The target is Ferredoxin-2: MTYVVTDNCIACKYTDCVEVCPVDCFYEGENTLVIHPDECIDCGVCEPECPADAIRPDTEPGMEDWVEFNRTYASQWPVITIKKDPMPDHKKYDGETGKREKYFSPNPGTGD

The starting antibody Fv, numbered sequentially along each chain (H: marks heavy-chain residues, L: light-chain residues, and target residues have no prefix): VH: EVQLLESGGGLVQPGGSLRLSCAASGFTFSESAMSWVRQAPGKGLEWVSAINSRGTRIYYADSVKGRFTISRDNSKNTLYLQMNSLRAEDTAVYYCAKLLERFDYWGQGTLVTVSS VL: DIQMTQSPSSLSASVGDRVTITCRASQSINTNLNWYQQKPGKAPKLLIYAASRLQSGVPSRFSGSGSGTDFTLTISSLQPEDFATYYCQQLTKELRATFGQGTKVEIK

Here is the predicted structure of the unmutated complex.
């Protein structure tokens, strides 16, 4: 049982969520975030903090692929615990669908 | 199969120190938050301390803050509790537990007796 | 801190009885409430999490309900192995767990 970061975070990366995580299980990519599914304690405190509504429970239908997406990159990317400015063009991409196929970067972010 | 095995309990005088260990197996210890929970003889459960997977977030009950130190060695799959300035009210069975928003796995416990 | 109050502190029951234990939180905890069983000399065992979700391997005679401040653990038909002490527990955002004081279920 876990929370995961989904499509809405891509190209926005608001990062409001990272500071409320009591176990610091957010990891930073170049243009999105992921939650480490195995470090997450399933507390849900991060979900209401995301302006893009990008954080969802894994029990929501259709989340299995997102769980594996988060697991894959959480093992590769640096931890992020401190809020940063959003992506420069976040307003352009906020609310757009299908961003994983169009814009996702597998490259790591800079982390803390 | 998840296993947690506590050790290091014993009899100690007030003001003394003990170090508890918890050997973990059957899961990826380095990815899991962990906790100590204690139970005085004939009494209920009391949370003591918690630590995240990397050891960068650490939390204590008010009753032990400043006296107890939780730590972990992920290379040895071991959780620790250093207990200093022990008091009679610290007498309890100490359990190691794997932490989620719940405690789904517990060790068998190790008894600490603080008595003069 | 959030205080957890269980009721009753003890009860006597016979095999086959329906048993109900309640837990009240001092402030709303939504559904963030877990139930544990503990037998003498043993570690606690998780029964119910998220107020109503049954842990793997726990018999279906155990059920949980409630949200907000009032929660219930029910054993629909008490079995000999169910004589134990039961605890509710919640977890705060600072990972501080709070347990109820326990309910001892004894043989009548």
């Amino acid at each position: 049982m876990t929370y995961v970061v989904t499509d809405n975070c891509i190209a926005c990366k608001y990062t409001d969520c990272v500071e409320v995580c009591p176990v610091d299980c957010f990891y930073e990519g170049e243009n999105t975030l992921v939650i480490h599914p195995d470090e997450c304690i399933d507390c849900g405190v991060c979900e209401p903090e995301c302006p893009a509504d990008a954080i969802r429970p894994d029990t929501e239908p259709g989340m299995e692929d997102w769980v594996e997406f988060n697991r894959t990159y959480a093992s590769q990317w640096p931890v992020i615990t401190i809020k940063k400015d959003p992506m420069p063009d976040h307003k352009k991409y906020d609310g757009e669908t299908g961003k994983r196929e169009k814009y996702f970067s597998p490259n790591p972010g800079t982390g803390d | 199969e998840v296993q947690l095995l506590e050790s290091g309990g014993g009899l100690v005088q007030p003001g003394g120190s003990l170090r508890l260990s918890c050997a973990a197996s059957g899961f990826t210890f380095s990815e899991s938050a962990m906790s100590w929970v204690r139970q005085a003889p004939g009494k209920g459960l009391e949370w003591v301390s918690a630590i995240n997977s990397r050891g960068t977030r650490i939390y204590y009950a008010d009753s032990v803050k400043g006296r107890f130190t939780i730590s972990r060695d992920n290379s040895k799959n071991t959780l620790y509790l250093q207990m200093n300035s022990l008091r009679a009210e610290d007498t309890a069975v100490y359990y190691c537990a794997k932490l989620l928003e719940r405690f789904d796995y517990w060790g068998q416990g190790t008894l600490v007796t603080v008595s003069s | 801190d959030i205080q957890m109050t269980q009721s009753p502190s003890s009860l006597s029951a016979s095999v086959g009885d329906r048993v109900t234990i309640t837990c009240r939180a001092s402030q709303s905890i939504n559904t963030n409430l877990n139930w544990y069983q503990q037998k003498p000399g043993k570690a606690p065992k998780l029964l119910i999490y998220a107020a109503s979700r049954l842990q793997s391997g726990v018999p279906s005679r155990f059920s949980g309900s409630g949200s907000g401040t009032d929660f219930t653990l029910t054993i629909s038909s008490l079995q000999p192995e169910d004589f134990a002490t039961y605890y509710c527990q919640q977890l705060t955002k600072e990972l501080r767990a709070t347990f109820g004081q326990g309910t001892k279920v004894e043989i009548k």

All structures and effects here are computed, and none has been confirmed by experiment.

Q: What does H:Ser53Thr, in CDR-H2, do to the starting design?

A: Predicted affinity falls sharply. Serine rests against Glu39, whereas the threonine mutant cannot be placed reliably on the target. Threonine adds only a methyl group, so there may be little room for branching near the backbone. The starting design remains the working design.

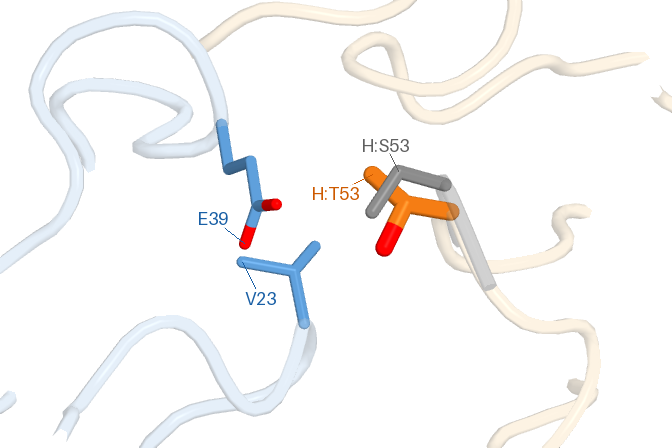
H:Ser53Thr near Val23 and Glu39, with the old side chain gray, the new one orange and target residues blue. These views use one predicted model apiece and draw its polar contacts as dashes; a bond that most other predictions lack is treated as absent in the text.

Q: How does H:Asn52Leu/H:Arg57Tyr, in the same loop, compare?

A: It is far inferior by the score. H:Asn52 touches Val23 and hydrogen-bonds to its backbone, while H:Arg57 forms a salt bridge with Asp24. Leucine cannot make that hydrogen bond and tyrosine lacks the charge. No dependable pose emerges, and either mutation could be responsible.

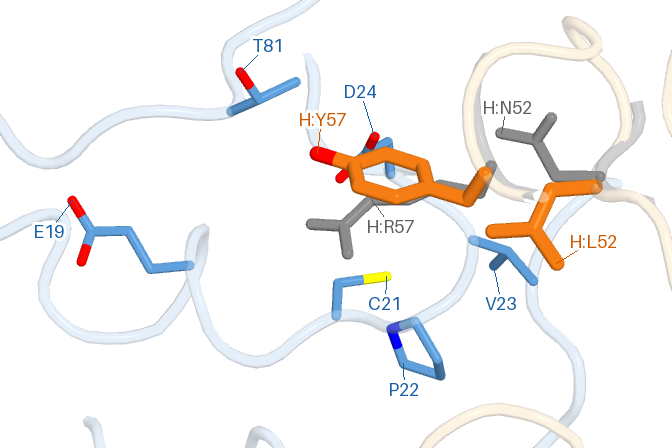
H:Asn52Leu/H:Arg57Tyr overlaid on the earlier pose, near Pro22, Val23 and Asp24.

Q: What follows from H:Glu31Tyr in CDR-H1?

A: Predicted affinity rises. Glutamate lies against His36 and Asp38, putting two negative charges close together. Tyrosine keeps both contacts and also reaches Glu39. Relief of the repulsion and the ring's broader surface probably both help. This mutant becomes the working design.

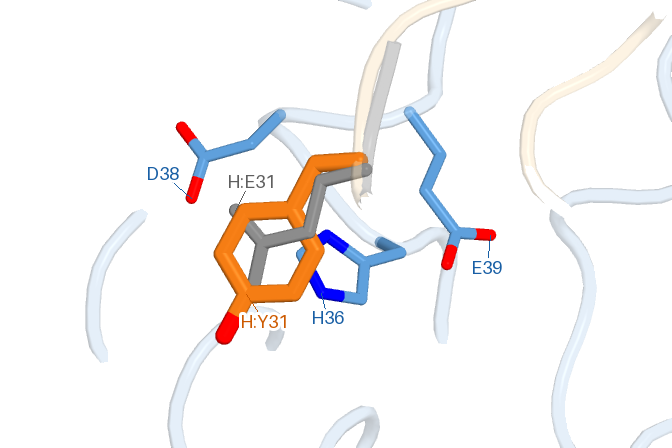
H:Glu31Tyr beside His36, Asp38 and Glu39.

Q: How does H:Tyr31Arg/H:Tyr59Trp fare?

A: Predicted affinity decreases steeply, and the complex is too uncertain to interpret. Arginine might seem suited to the acidic patch that H:Tyr31 covers, but it is not tested alone. Tryptophan, in CDR-H2, adds bulk and removes the hydroxyl that bonds to the Pro22 backbone. Neither is kept.

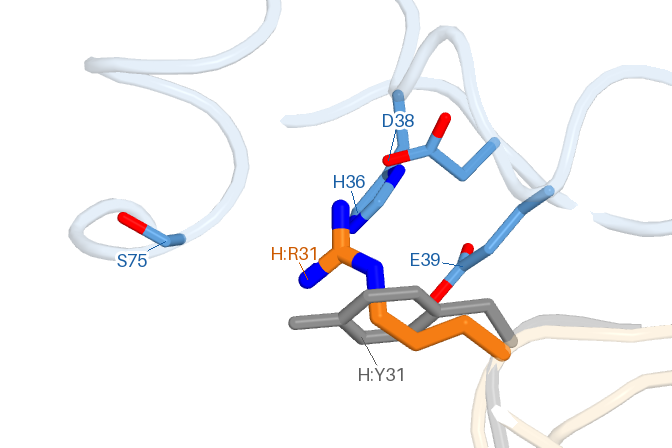
H:Tyr31Arg overlaid on the earlier pose, near His36, Asp38 and Glu39.

Q: What is the effect of H:Leu100Phe in CDR-H3?

A: The mutant is inferior by the score. Phenylalanine sits against Ile41 as leucine does, and L:Leu95 picks up a contact with Val23. These contacts do not explain the loss, though the rigid ring may fit less comfortably.

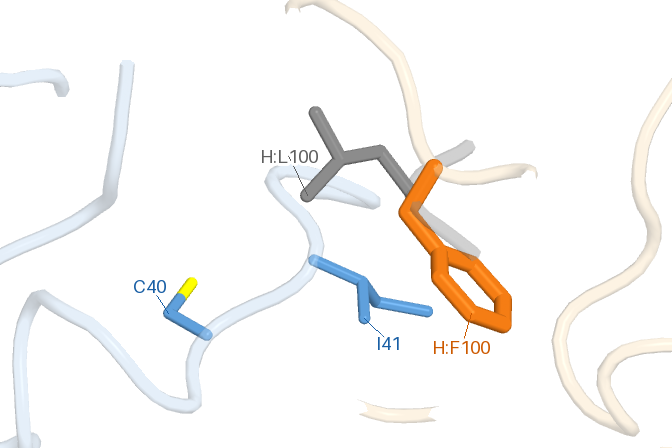
H:Leu100Phe beside Cys40 and Ile41.

Q: And H:Glu101His, at the neighboring position?

A: Predicted affinity decreases. Histidine preserves the backbone-to-backbone hydrogen bond with Ile41 and the contact with Asp42, while removing a negative charge next to that aspartate. The loss has no evident cause, and it shows that removing a like charge need not help.

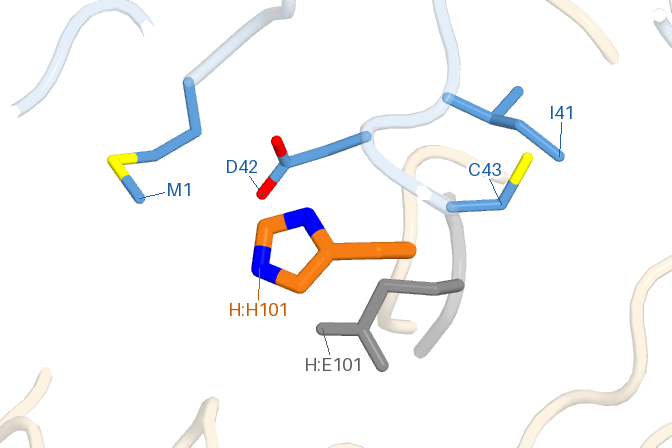
H:Glu101His near Ile41, Asp42 and Cys43.

Q: What happens with H:Leu100Val?

A: Predicted affinity falls. Valine still touches Ile41, but H:Glu101 loses its backbone bond to that residue. New contacts form (H:Thr56 with Asp24, H:Arg57 with Pro22, L:Leu95 with Ile41) without making up the difference. The shorter, branched side chain may shift how CDR-H3 sits.

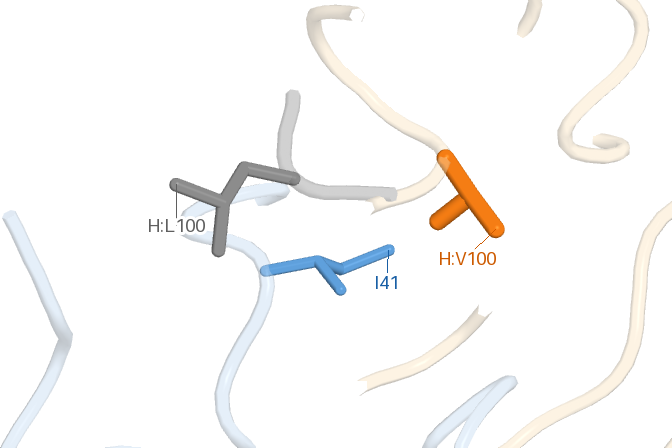
H:Leu100Val beside Ile41, with the old binder overlaid on the new pose.

Q: What does H:Ser53Thr do now that H:Tyr31 is present?

A: Once again, predicted affinity falls a long way. No trustworthy pose replaces the one in which serine meets Glu39, so threonine is poorly tolerated in both backgrounds.

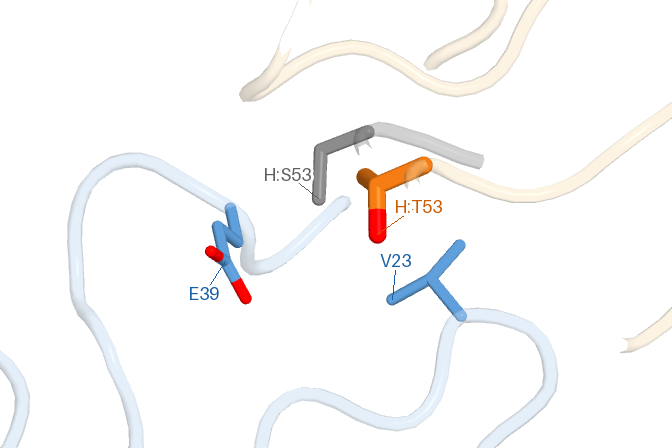
H:Ser53Thr near Val23 and Glu39.

Q: How does H:Glu101Gly compare with the working design?

A: It is greatly inferior by the score. The backbone bond to Ile41 survives and L:Leu95 gains a contact with Val23, but nothing at position 101 now rests on Asp42. Histidine keeps that contact and costs less, suggesting that a side chain matters here. Glycine may also loosen the loop.

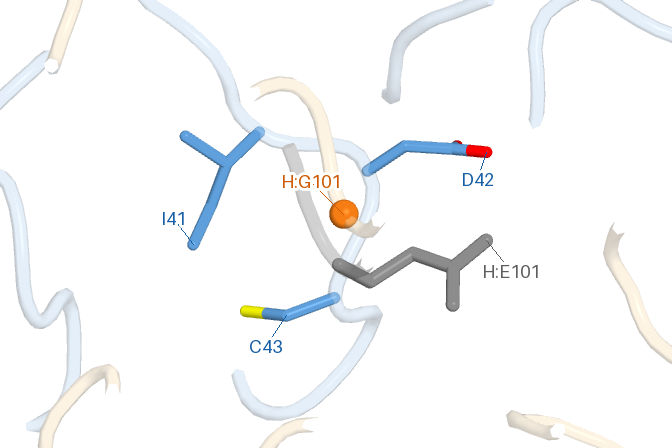
H:Glu101Gly near Ile41, Asp42 and Cys43.

Q: What comes of H:Leu100Ile/L:Leu91Ile, spanning CDR-H3 and CDR-L3?

A: Predicted affinity decreases. H:Ile100 leaves Ile41 and merely grazes Val23, position L:91 loses its faint touch on Ile41, and H:Glu101 lets go of both Ile41 and Asp42. Gains for H:Thr56 on Asp24, L:Arg53 on Met1 and L:Leu95 on Ile41 do not compensate. The resemblance to the valine mutant hints that branching near the backbone at H:100 is unfavorable, although the light-chain mutation may contribute.

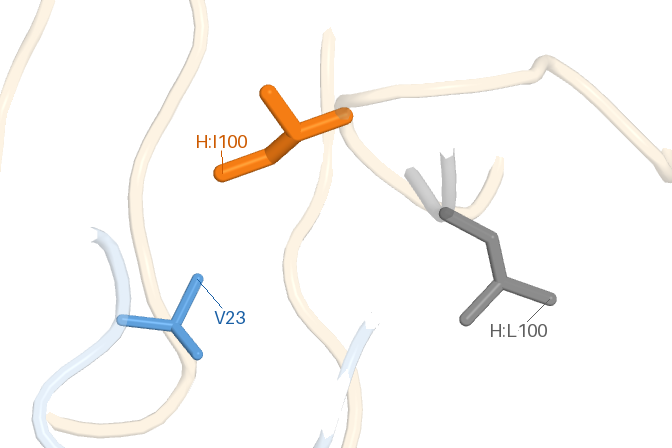
H:Leu100Ile near Val23, with the old binder overlaid on the new pose.

Q: What about H:Ala33Ile/H:Leu100Phe?

A: A large decrease in predicted affinity follows, with no reliable pose. H:Ala33, in CDR-H1, only brushes Val23 and Ile41. Phenylalanine alone costs less, so isoleucine apparently adds to the damage, perhaps by crowding that space.

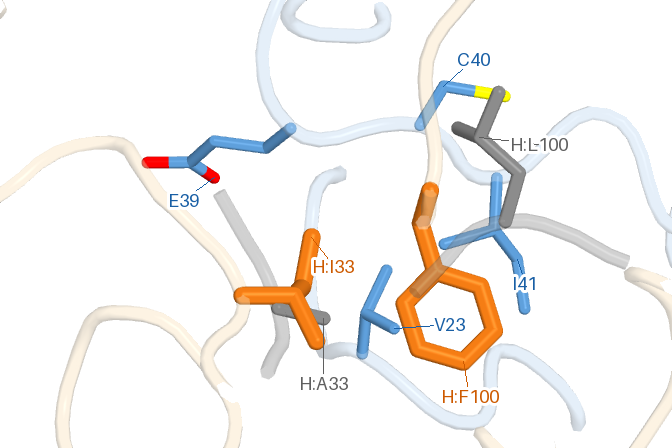
H:Ala33Ile/H:Leu100Phe near Val23, Glu39, Cys40 and Ile41.

Q: What does H:Arg57Gly do?

A: Predicted affinity falls heavily, and the binder's placement becomes uncertain. In the working design, this arginine lies against Asp24, forms a salt bridge with it and hydrogen-bonds to the Cys21 backbone. Glycine can supply none of these side-chain interactions, which suggests that the arginine is an anchor.

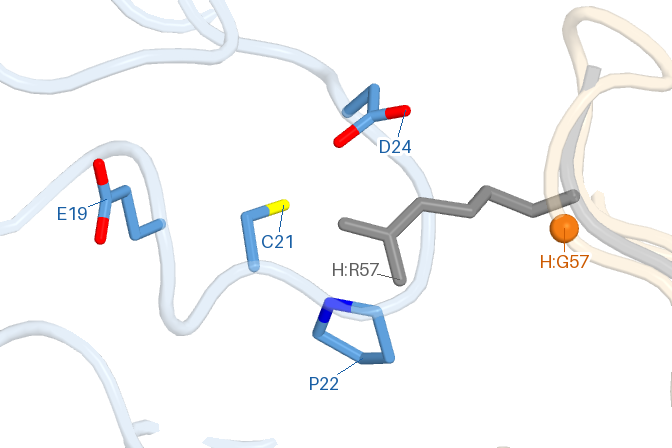
H:Arg57Gly overlaid on the earlier pose, near Cys21, Pro22 and Asp24.

Q: How does H:Tyr59Asn perform?

A: It is inferior by the score. Tyrosine hydrogen-bonds to the Pro22 backbone, while asparagine makes no lasting contact, and H:Glu101 also slips off Asp42. Asparagine is polar but probably too short to span the gap.

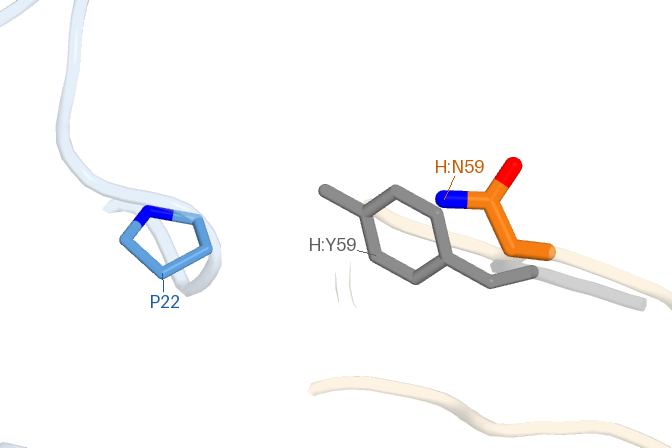
H:Tyr59Asn near Pro22.

Q: What results from H:Leu100Lys/L:Leu95Val, in CDR-H3 and CDR-L3?

A: Predicted affinity increases. Lysine keeps the contact with Ile41 and adds a hydrogen bond to the Cys40 backbone. Its long hydrocarbon stem and charged tip plausibly suit a hydrophobic spot in acidic surroundings. Valine stays against Pro22, where H:Tyr59 now also packs. The gain cannot be divided between the mutations, and both enter the working design.

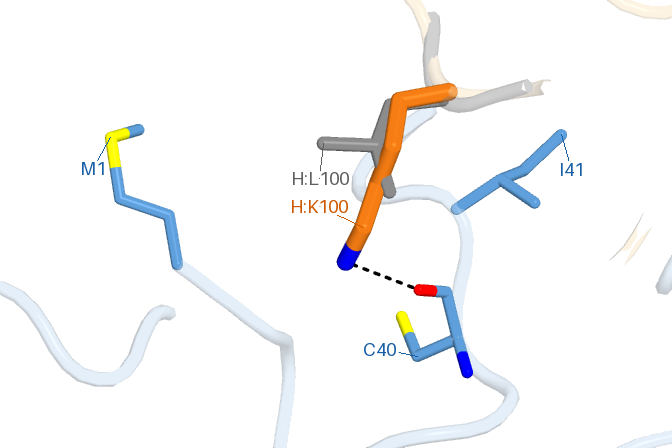
H:Leu100Lys near Met1, Cys40 and Ile41.

Q: How does H:Ser53Arg/H:Tyr59Leu measure up?

A: Predicted affinity falls markedly. Arginine adds a salt bridge with Glu39 and a hydrogen bond to Tyr27, and H:Lys100 reaches the Met1 backbone. Leucine, however, gives up both the bond and the packing at Pro22. That loss may outweigh the gains, or arginine may itself fit poorly despite its contacts.

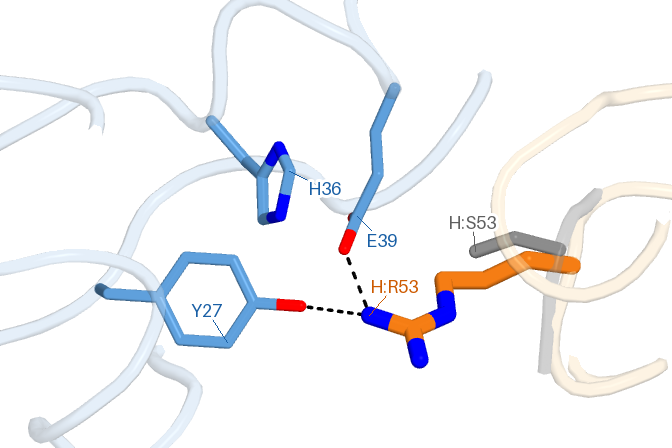
H:Ser53Arg beside Tyr27, His36 and Glu39.

Q: What is the outcome of H:Asn52Asp/L:Arg53Ser?

A: The mutant is far inferior by the score and has no convincing pose. Aspartate lacks the amide that can donate a hydrogen bond to the Val23 backbone, and it brings negative charge near Asp24. L:Arg53, in CDR-L2, only skims Met1, so the heavy-chain mutation is the likelier cause, though it is not isolated.

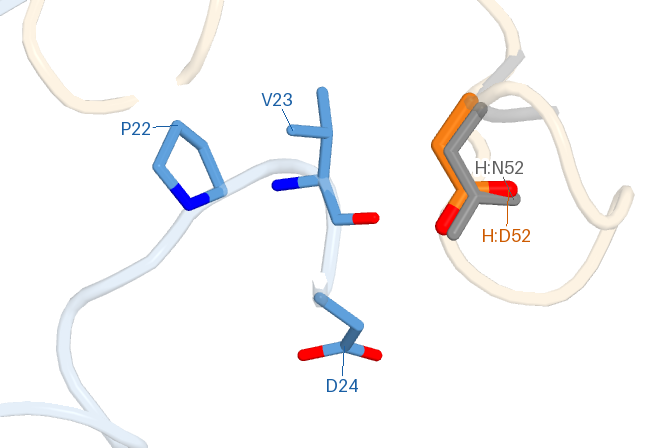
H:Asn52Asp overlaid on the earlier pose, near Pro22, Val23 and Asp24.

Q: What does H:Tyr31Ile/H:Glu101Ile do?

A: Predicted affinity decreases. H:Ile31 still meets His36 and Asp38, H:Ile101 retains the Ile41 backbone bond and the Asp42 contact, and H:Leu99 newly touches Ile41. The contacts leave the result unexplained, although purely hydrophobic side chains may be poor partners for these polar residues.

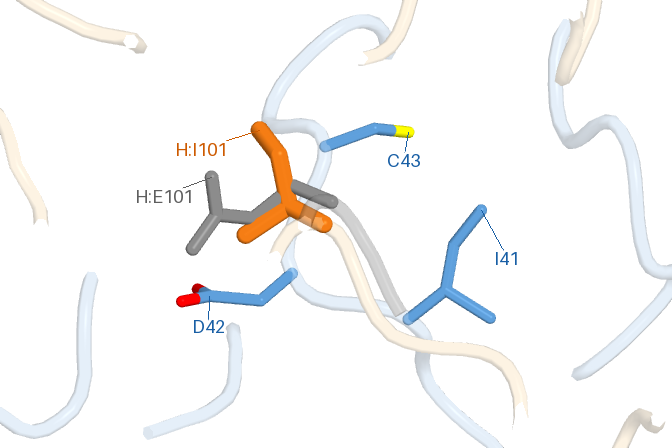
H:Glu101Ile near Ile41, Asp42 and Cys43.

Q: And H:Asn52Gln?

A: Predicted affinity falls substantially. Glutamine keeps the hydrogen bond and packing with Val23, but H:Ser53 loses Glu39 and H:Arg54 loses Val79. One extra methylene seems enough to displace the neighboring residues of CDR-H2.

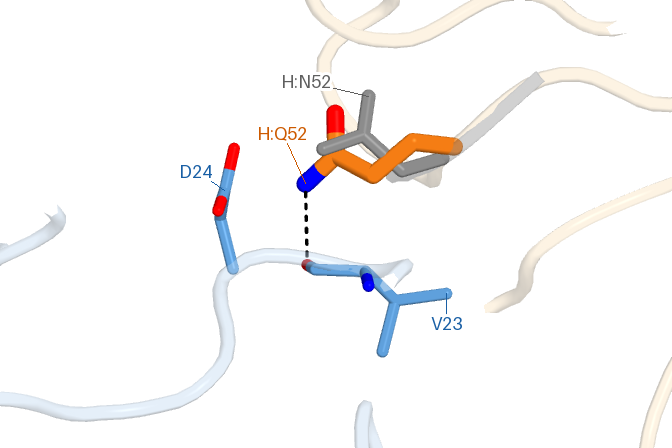
H:Asn52Gln beside Val23 and Asp24.

Q: Which design is best overall?

A: The working design carrying H:Glu31Tyr/H:Leu100Lys/L:Leu95Val is far superior to the start by the score, and its interface is predicted with confidence.

Its sequence is: VH: EVQLLESGGGLVQPGGSLRLSCAASGFTFSYSAMSWVRQAPGKGLEWVSAINSRGTRIYYADSVKGRFTISRDNSKNTLYLQMNSLRAEDTAVYYCAKLKERFDYWGQGTLVTVSS VL: DIQMTQSPSSLSASVGDRVTITCRASQSINTNLNWYQQKPGKAPKLLIYAASRLQSGVPSRFSGSGSGTDFTLTISSLQPEDFATYYCQQLTKEVRATFGQGTKVEIK

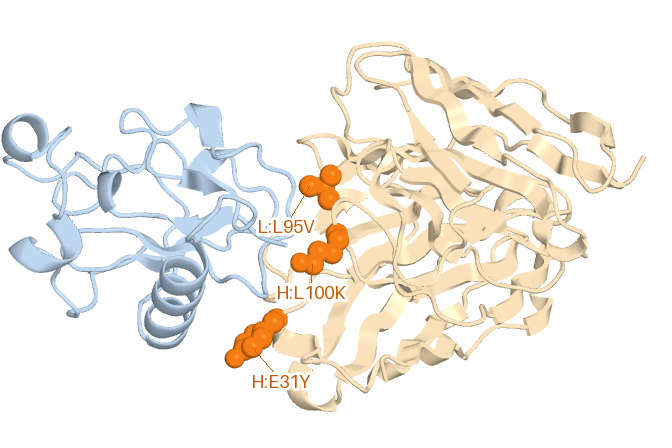
The final complex, with the target pale blue, the binder pale orange and the mutated side chains as orange spheres.

Q: What does this target want from a binder?

A: The predictions favor a closely fitted CDR-H2 along the target loop from Cys21 to Asp24. That means an amide of asparagine's length at H:52 for Val23, a small serine at H:53 beside Glu39, arginine at H:57 for Asp24 and Cys21, and tyrosine at H:59 to reach Pro22. H:Arg54, never varied, forms a salt bridge with Glu39 and hydrogen bonds to Tyr27 and the Asp24 backbone.

Elsewhere they favor tyrosine at H:31 over His36 and Asp38, and lysine at H:100 for Cys40 and Ile41, together with valine at L:95 on Pro22. At H:101, which pairs with the Ile41 backbone, glutamate outperforms the replacements tried despite nearby Asp42. L:Tyr49 on Met1 and L:Lys93 on Val45 complete the interface.

The predictions argue against threonine at H:53, a longer side chain at H:52, a shorter one at H:59, glycine at H:57 or H:101, and aromatic or beta-branched residues at H:100. Added bulk at H:33 also looks risky. Although this surface is acidic, charge alone is an unreliable guide, and side-chain length and backbone hydrogen bonds appear to matter as well.